Side-chain changes in a nanobody against a DUF3572 domain-containing protein

A binder at this site had to cover greasy helical side chains while accommodating the charged and polar groups around them. The target was a DUF3572 domain-containing protein from Alphaproteobacteria, possibly one domain of a longer chain, and the binder was a 118-residue nanobody. All structures and binding effects described here came from calculation, not from experiment.

Target sequence: MNQELADITALQAVAYLLSDEKRISWLLGETGLSSDELRLSPDNPDILAGILDFLLAHEEILIDFCACNELDPNLLQQIRPFFPGAYQEFHTP

Starting nanobody: QVQLQESGGGLVQPGGSLRLSCAASGSDFDILFMGWYRQVPGKERELVATITGSGRKLFADSARGRFTISRGNAKNTVYLQMNNLKPEDTAVYYCWSLVFSGTFRQTWGQGTQVTVSS

Structure prediction before any mutation:
Amino acid sequence: MNQELADITALQAVAYLLSDEKRISWLLGETGLSSDELRLSPDNPDILAGILDFLLAHEEILIDFCACNELDPNLLQQIRPFFPGAYQEFHTP
Amino acid sequence: QVQLQESGGGLVQPGGSLRLSCAASGSDFDILFMGWYRQVPGKERELVATITGSGRKLFADSARGRFTISRGNAKNTVYLQMNNLKPEDTAVYYCWSLVFSGTFRQTWGQGTQVTVSS
Repeated sequence: MNQELADITALQAVAYLLSDEKRISWLLGETGLSSDELRLSPDNPDILAGILDFLLAHEEILIDFCACNELDPNLLQQIRPFFPGAYQEFHTP
Repeated sequence: QVQLQESGGGLVQPGGSLRLSCAASGSDFDILFMGWYRQVPGKERELVATITGSGRKLFADSARGRFTISRGNAKNTVYLQMNNLKPEDTAVYYCWSLVFSGTFRQTWGQGTQVTVSS
């Protein structure tokens, strides 16, 4: 496991979440991330950390994301430490 | 309203090279990600390479070291240079982009066939 693989995986998660309006609304409402930050800086490590924390908090969509991308569900937990502030990125509940 | 147009596919011998290009057109959009996925019949589309709005380049393991991705001067065009092609690179290559136009959307090109055959 290395930083580049972690970045690729996290960016795949961004694409997964941002490609569906219902997932976009849930993400923004729960995490407090702004759509402007996502639009302008999707590869910002703090943004990626928030994306991963959202998936890790929601097993059903985490499993779907991993199935769509042929990833082991445990991978997300393994890449999370490559990004800042593991628990400080949560905004809800 | 955002349209992607690919070009550059074709038939090539193993060890050869191809350059794919993709241009985005339309109105009132910002590009967050732009790149290529590929699909072998019977399998899901898989990432090949992408470039972000800030210029960060990401490659799948299968492409790393052999493929390069770059943006054109206008920022709405990306190029995939594929070198040292192998038969397992045979697939339909789709340009893909994640854009913002009032909301986030992904969009796909029509696909261009790449065939690597001896």

Residues were numbered sequentially along each chain, without an antibody numbering scheme. Each variant was made from the running best and compared with it, and all changes were in the nanobody.

The first variant was Thr50Leu + Leu58His, in CDR2. Thr50 had no stable contact, while Leu58 lay against target Ile8 and Leu11. The pair came out ahead in the prediction and became the running best. Leu50 reached target Leu11, and His58 added target Asp7 to the old contacts. Better cover of Leu11 and a polar ring beside the acid were both plausible contributions, which this variant could not separate.

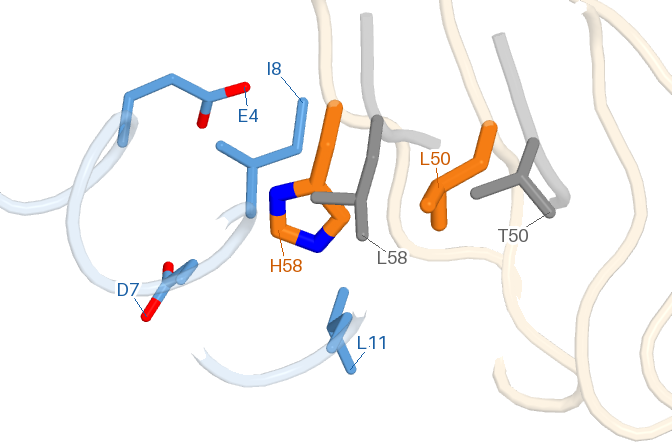
Thr50Leu + Leu58His near target Glu4, Asp7, Ile8 and Leu11, with old side chains in gray, new ones in orange and target residues in blue. The close-ups each come from a single predicted structure, whose polar contacts are dashed; the text goes by what most predictions agree on, which may be fewer bonds.

Leu98Met + Thr103His altered CDR3, where Leu98 rested on target Ala15 and Leu18 and Thr103 grazed target Glu21 and Ile24. This variant ranked worse. Met98 kept only Leu18, His103 merely brushed Glu21, and nanobody Gln106 lost a hydrogen bond to the backbone of target Ala15. The loop may have fitted less closely, through either change or both.

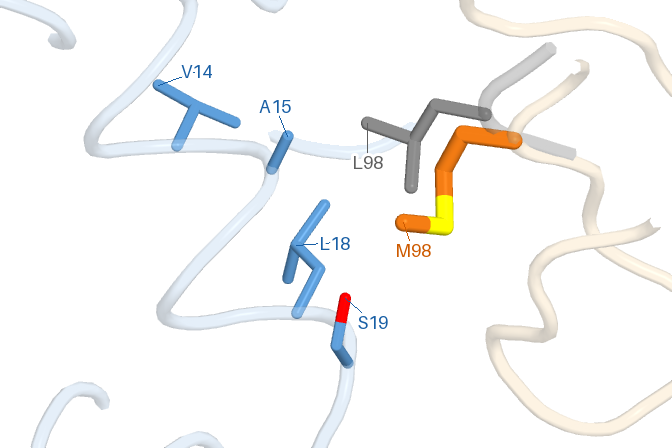
Leu98Met beside target Val14, Ala15, Leu18 and Ser19.

Phe104Asp replaced a CDR3 ring nestled among target Leu18, Ile24, Leu38 and Arg39. Predicted binding was greatly reduced. Asp104 found no lasting partner, even with Arg39 in the area. A short, charged side chain presumably could not replace the ring on this largely nonpolar patch.

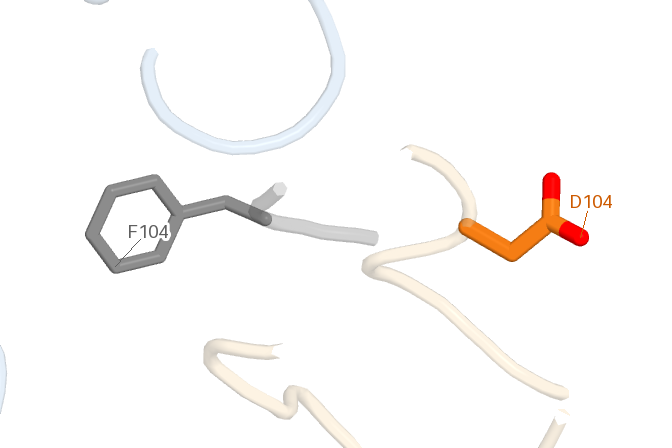
Phe104Asp, with the old binder laid onto the new pose.

His58Tyr exchanged the ring lying over target Asp7, Ile8 and Leu11. The change was predicted to be harmless but brought no gain, so histidine stayed. Tyrosine touched the same residues, suggesting that either polar ring could cover this stretch of helix.

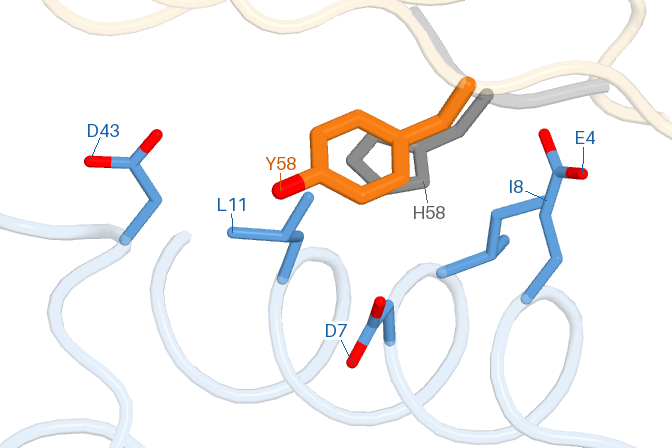
His58Tyr with target Glu4, Asp7, Ile8, Leu11 and Asp43.

Thr52Asn changed a CDR2 residue that leaned on and hydrogen-bonded to Asp43, in a target loop. It came out behind in the prediction. Asn52 kept both interactions, but nanobody Ser54 lost its own bond to Asp43, while nanobody Leu32 and His58 lost contact with target Pro42 and Asp7, respectively. The compact, branched threonine may have held its neighbors in better positions.

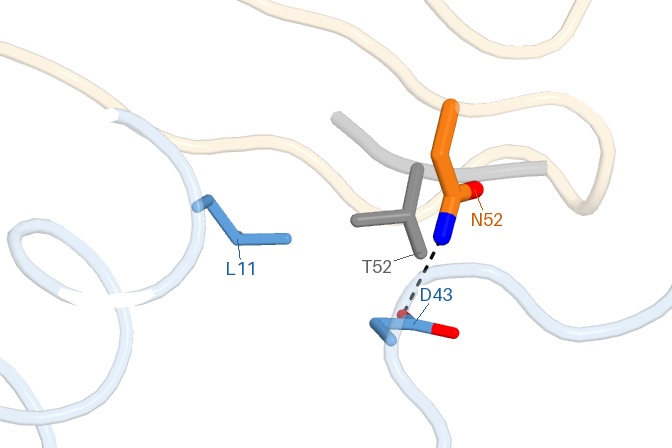
Thr52Asn next to target Leu11 and Asp43.

Phe104Tyr added a hydroxyl to the ring that sat among target Leu18, Ile24, Leu38 and Arg39. Predicted binding was improved, and tyrosine was carried forward. Tyr104 retained all of these partners but Leu38, so added packing did not explain the gain. A later model showed it hydrogen-bonding to the backbone of target Arg39, which hinted that the hydroxyl could find a partner while the ring still covered the patch.

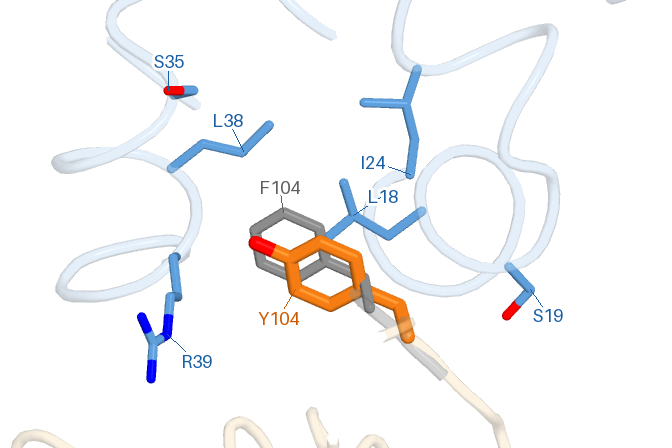
Phe104Tyr among target Leu18, Ile24, Leu38 and Arg39.

In CDR1, Asp30Pro replaced an acid that formed a salt bridge with target Arg39. The variant ranked far worse. Pro30 made no consistent contact, and new contacts in CDR3 did not compensate. Loss of the charge pair was one likely cause, although proline's rigid backbone could also have distorted the loop.

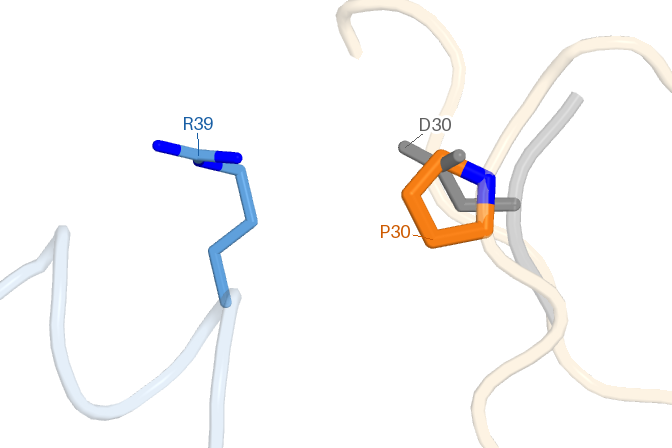
Asp30Pro and target Arg39.

Leu50Phe enlarged a side chain resting on target Leu11. The prediction put it behind the running best. Phe50 touched the same leucine and nothing more. The contacts did not explain the decline, though a rigid ring may have fitted the space less well.

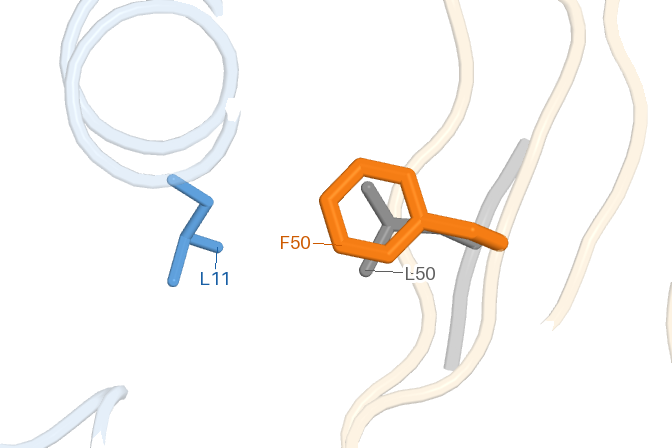
Leu50Phe beside target Leu11.

Gln106Met altered a CDR3 residue lying against target Ala15. This was predicted to be very harmful, even though Met106 touched both Ala15 and target Ser19. In some other models the glutamine hydrogen-bonded to the backbone of Ala15. Methionine's side chain could not donate such a bond, which offered a tentative explanation.

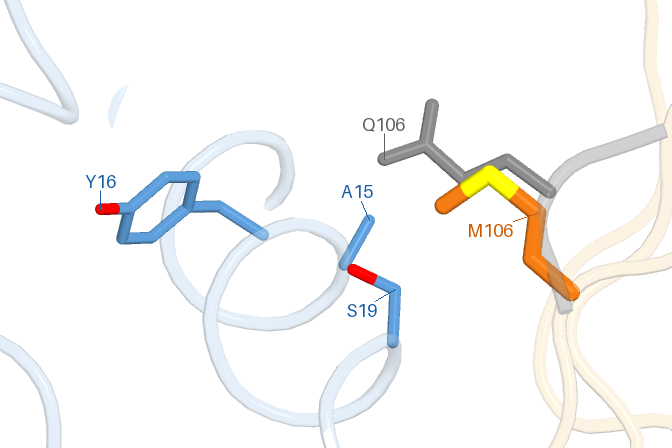
Gln106Met with target Ala15, Tyr16 and Ser19.

Phe59Lys changed a CDR2 residue whose backbone hydrogen-bonded to target Glu4. Predicted binding was reduced. Lys59 only skimmed target Glu4 and Ile8, with neither that bond nor a salt bridge, and nanobody Arg64 lost its contact with Glu4. The phenylalanine may have acted indirectly, by holding the backbone in place.

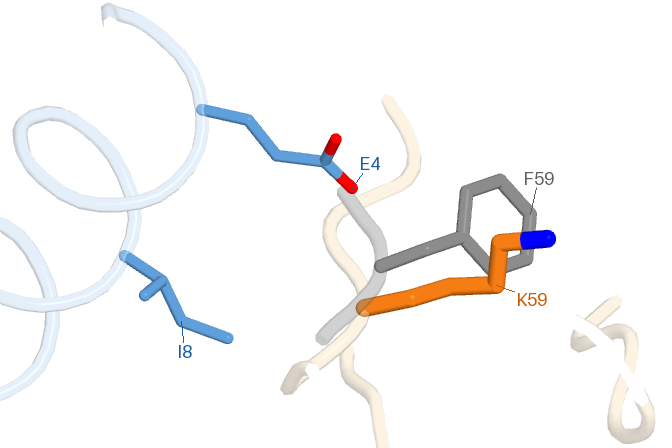
Phe59Lys near target Glu4 and Ile8.

Asp30Ser + Tyr104Arg replaced both the acid paired with target Arg39 and the ring against target Leu18, Ile24 and Arg39. The pair came out far behind in the prediction, and the nanobody could not be placed reliably on the target. Removing a negative charge and adding a positive one near Arg39 was plausibly unfavorable, as was losing the ring, but neither change could be blamed individually.

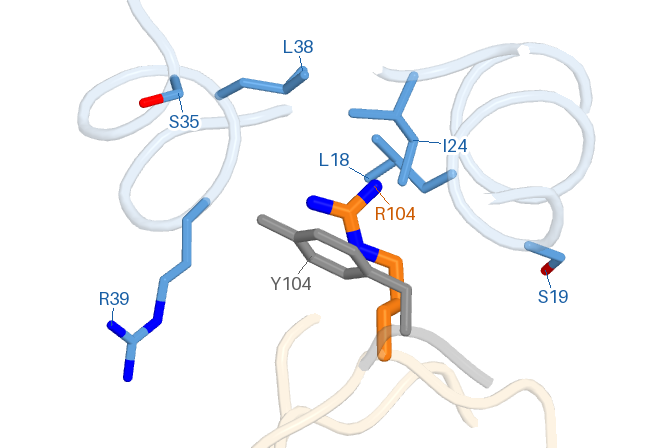
Tyr104Arg laid onto the earlier design's pose, with target Leu18, Ile24, Leu38 and Arg39.

Arg105Phe changed a CDR3 residue that had only glancing contact with target Ser19. Predicted binding was essentially unchanged, and arginine was retained. Phe105 was just as peripheral, which probably explained why such different chemistry mattered so little.

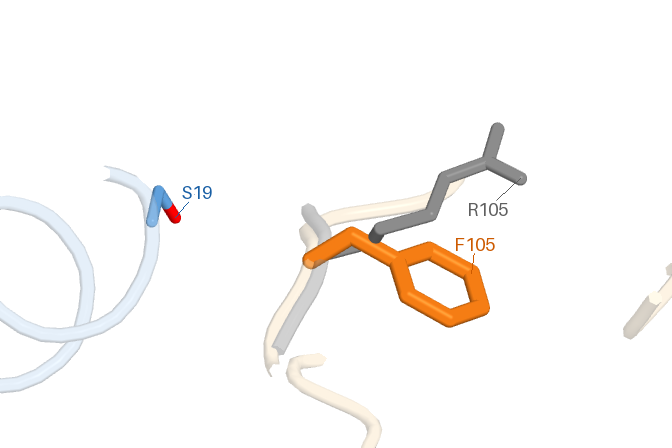
Arg105Phe near target Ser19.

Leu98Phe enlarged a CDR3 side chain that by then touched only target Ala15. It was predicted to be helpful and joined the running best. Phe98 spanned target Val14, Ala15 and Leu18. The small alanine likely left room on the helix for a broad ring to settle against the larger nonpolar residues nearby.

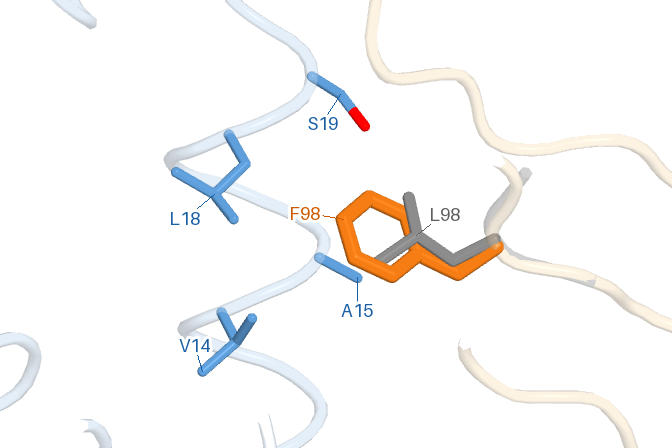
Leu98Phe with target Val14, Ala15, Leu18 and Ser19.

Thr103Arg lengthened a residue that scarcely reached target Glu21. The variant ranked better and became the running best. Arg103 lay against Glu21 and hydrogen-bonded to the backbone of target Ser19. Its reach probably made that bond possible, and its positive charge may have suited the nearby acid, although no salt bridge was seen.

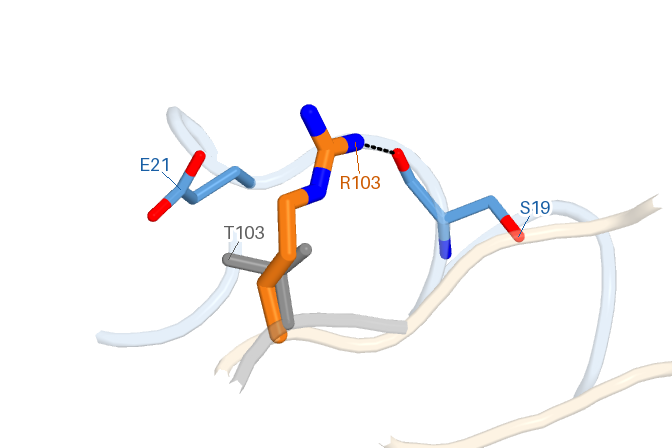
Thr103Arg beside target Ser19 and Glu21.

Phe98Asn put a small amide in place of the ring covering target Val14, Ala15 and Leu18. Predicted binding fell sharply. Asn98 kept Ala15 and Leu18 but lost Val14, and the hydrogen bonds from nanobody Tyr37 to target Gln12 and from nanobody Arg56 to the backbone of target Asp43 disappeared. The amide probably covered less of the greasy surface and shed water without gaining a polar partner.

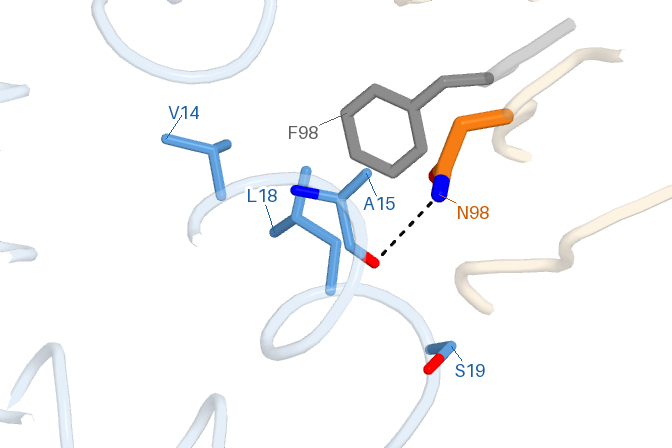
Phe98Asn with target Val14, Ala15, Leu18 and Ser19.

Phe33Arg substituted the CDR1 ring that contacted target Leu11, Val14 and Pro42. This variant ranked far worse, and no dependable binding arrangement emerged. The likely reason was that a charged group had replaced a ring in nonpolar surroundings, where burying it would be costly.

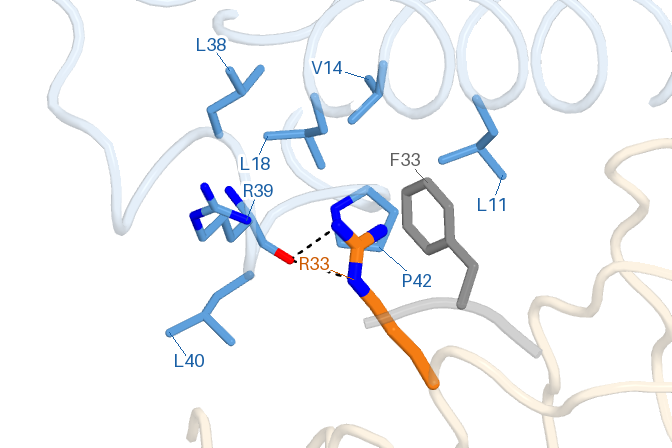
Phe33Arg among target Leu11, Val14, Leu18, Arg39 and Pro42.

His58Tyr was tried again on the updated running best, where His58 touched target Glu4, Asp7, Ile8 and Leu11 and hydrogen-bonded to Glu4. The two designs came out about level in the prediction, and histidine remained. Tyr58 lost Glu4, and nanobody Arg56 lost its bond to the backbone of target Asp43. Nanobody Arg64, however, gained a salt bridge with target Glu4, which may have offset these losses.

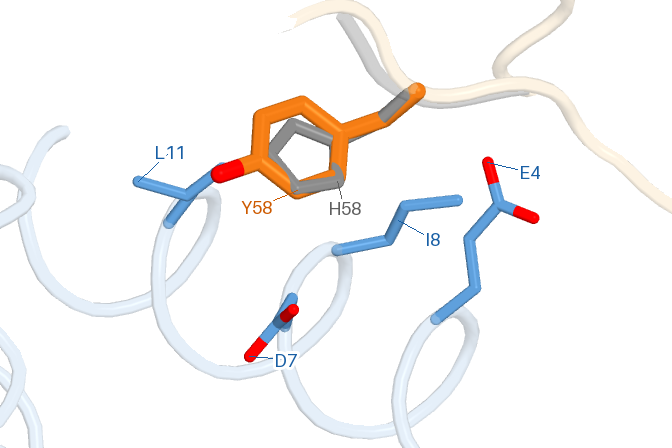
His58Tyr with target Glu4, Asp7, Ile8 and Leu11.

Leu50Thr + Arg103Thr restored two starting residues, replacing the leucine on target Leu11 and the arginine that reached target Ser19 and Glu21. Predicted binding was much reduced, and the complex had no trustworthy model. The result was consistent with losing useful contacts in two separate places, but it neither divided the cost between them nor explained its size, since the starting design had carried both threonines.

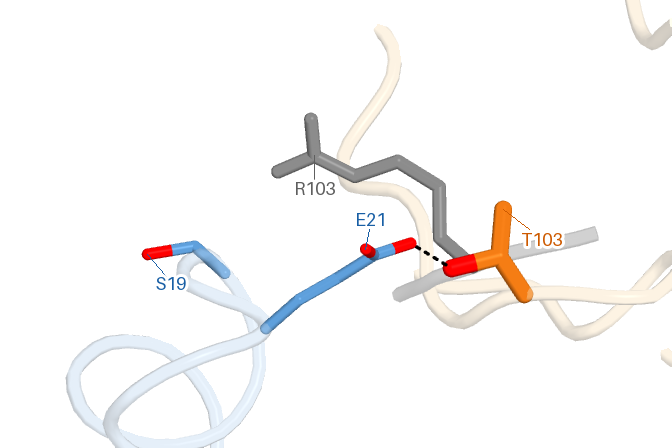
Arg103Thr near target Ser19 and Glu21.

Asp30Glu extended an acid that by this stage made only marginal contact with target Arg39. The change was predicted to be harmless, with no clear benefit, and was not kept. Glu30 did form a salt bridge with Arg39. Its modest effect might have reflected the cost of ordering a longer side chain, or competition from water.

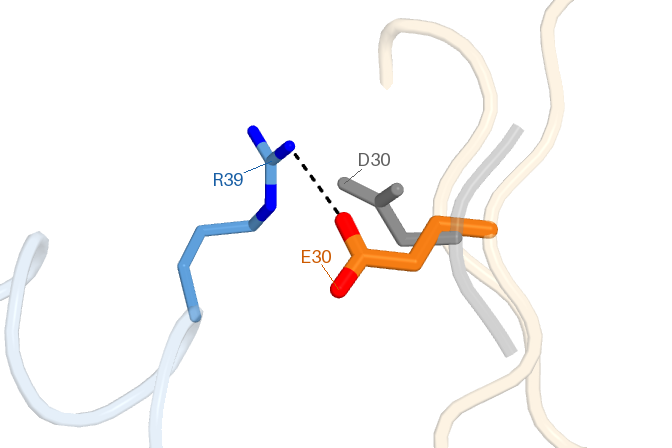
Asp30Glu and target Arg39.

The best design overall was the one obtained with Thr103Arg, carrying Thr50Leu + Leu58His + Leu98Phe + Thr103Arg + Phe104Tyr. It ranked far better than the start in the prediction, and its interface was modelled with confidence.

Final nanobody: QVQLQESGGGLVQPGGSLRLSCAASGSDFDILFMGWYRQVPGKERELVALITGSGRKHFADSARGRFTISRGNAKNTVYLQMNNLKPEDTAVYYCWSFVFSGRYRQTWGQGTQVTVSS

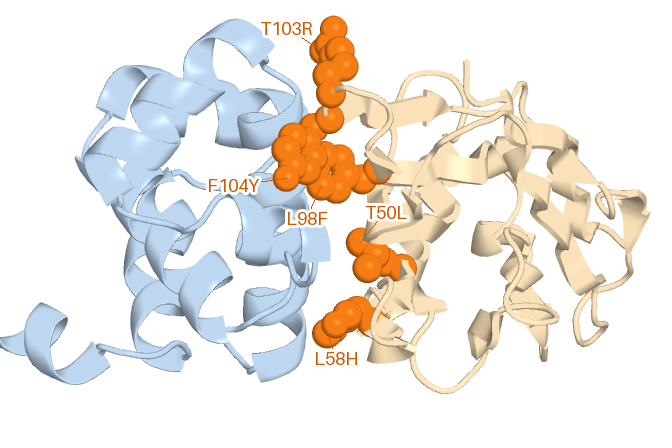
The whole final complex, with the target in pale blue, the binder in pale orange and side chains that differ from the start as orange spheres.

Against this target, the predictions favored aromatic cover of the nonpolar surface: nanobody Phe33 on target Leu11, Val14 and Pro42, Phe98 on target Val14, Ala15 and Leu18, and Tyr104 on target Leu18, Ile24 and Arg39. Arginine at 33, asparagine at 98 and aspartate at 104 each carried a large predicted penalty. Size alone was not enough, since leucine was preferred to phenylalanine at nanobody position 50, over target Leu11.

Around this core, the predictions favored well-placed polar groups on the nanobody: Thr52, alongside Ser54, at target Asp43, Arg103 and Gln106 at the backbone of target Ser19 and Ala15, and either acid at position 30 near target Arg39. Position 58 accepted histidine or tyrosine, and position 105 arginine or phenylalanine. The predictions argued against proline at 30, asparagine at 52, lysine at 59, methionine at 106 and, above all, charged or small polar side chains in place of the core rings.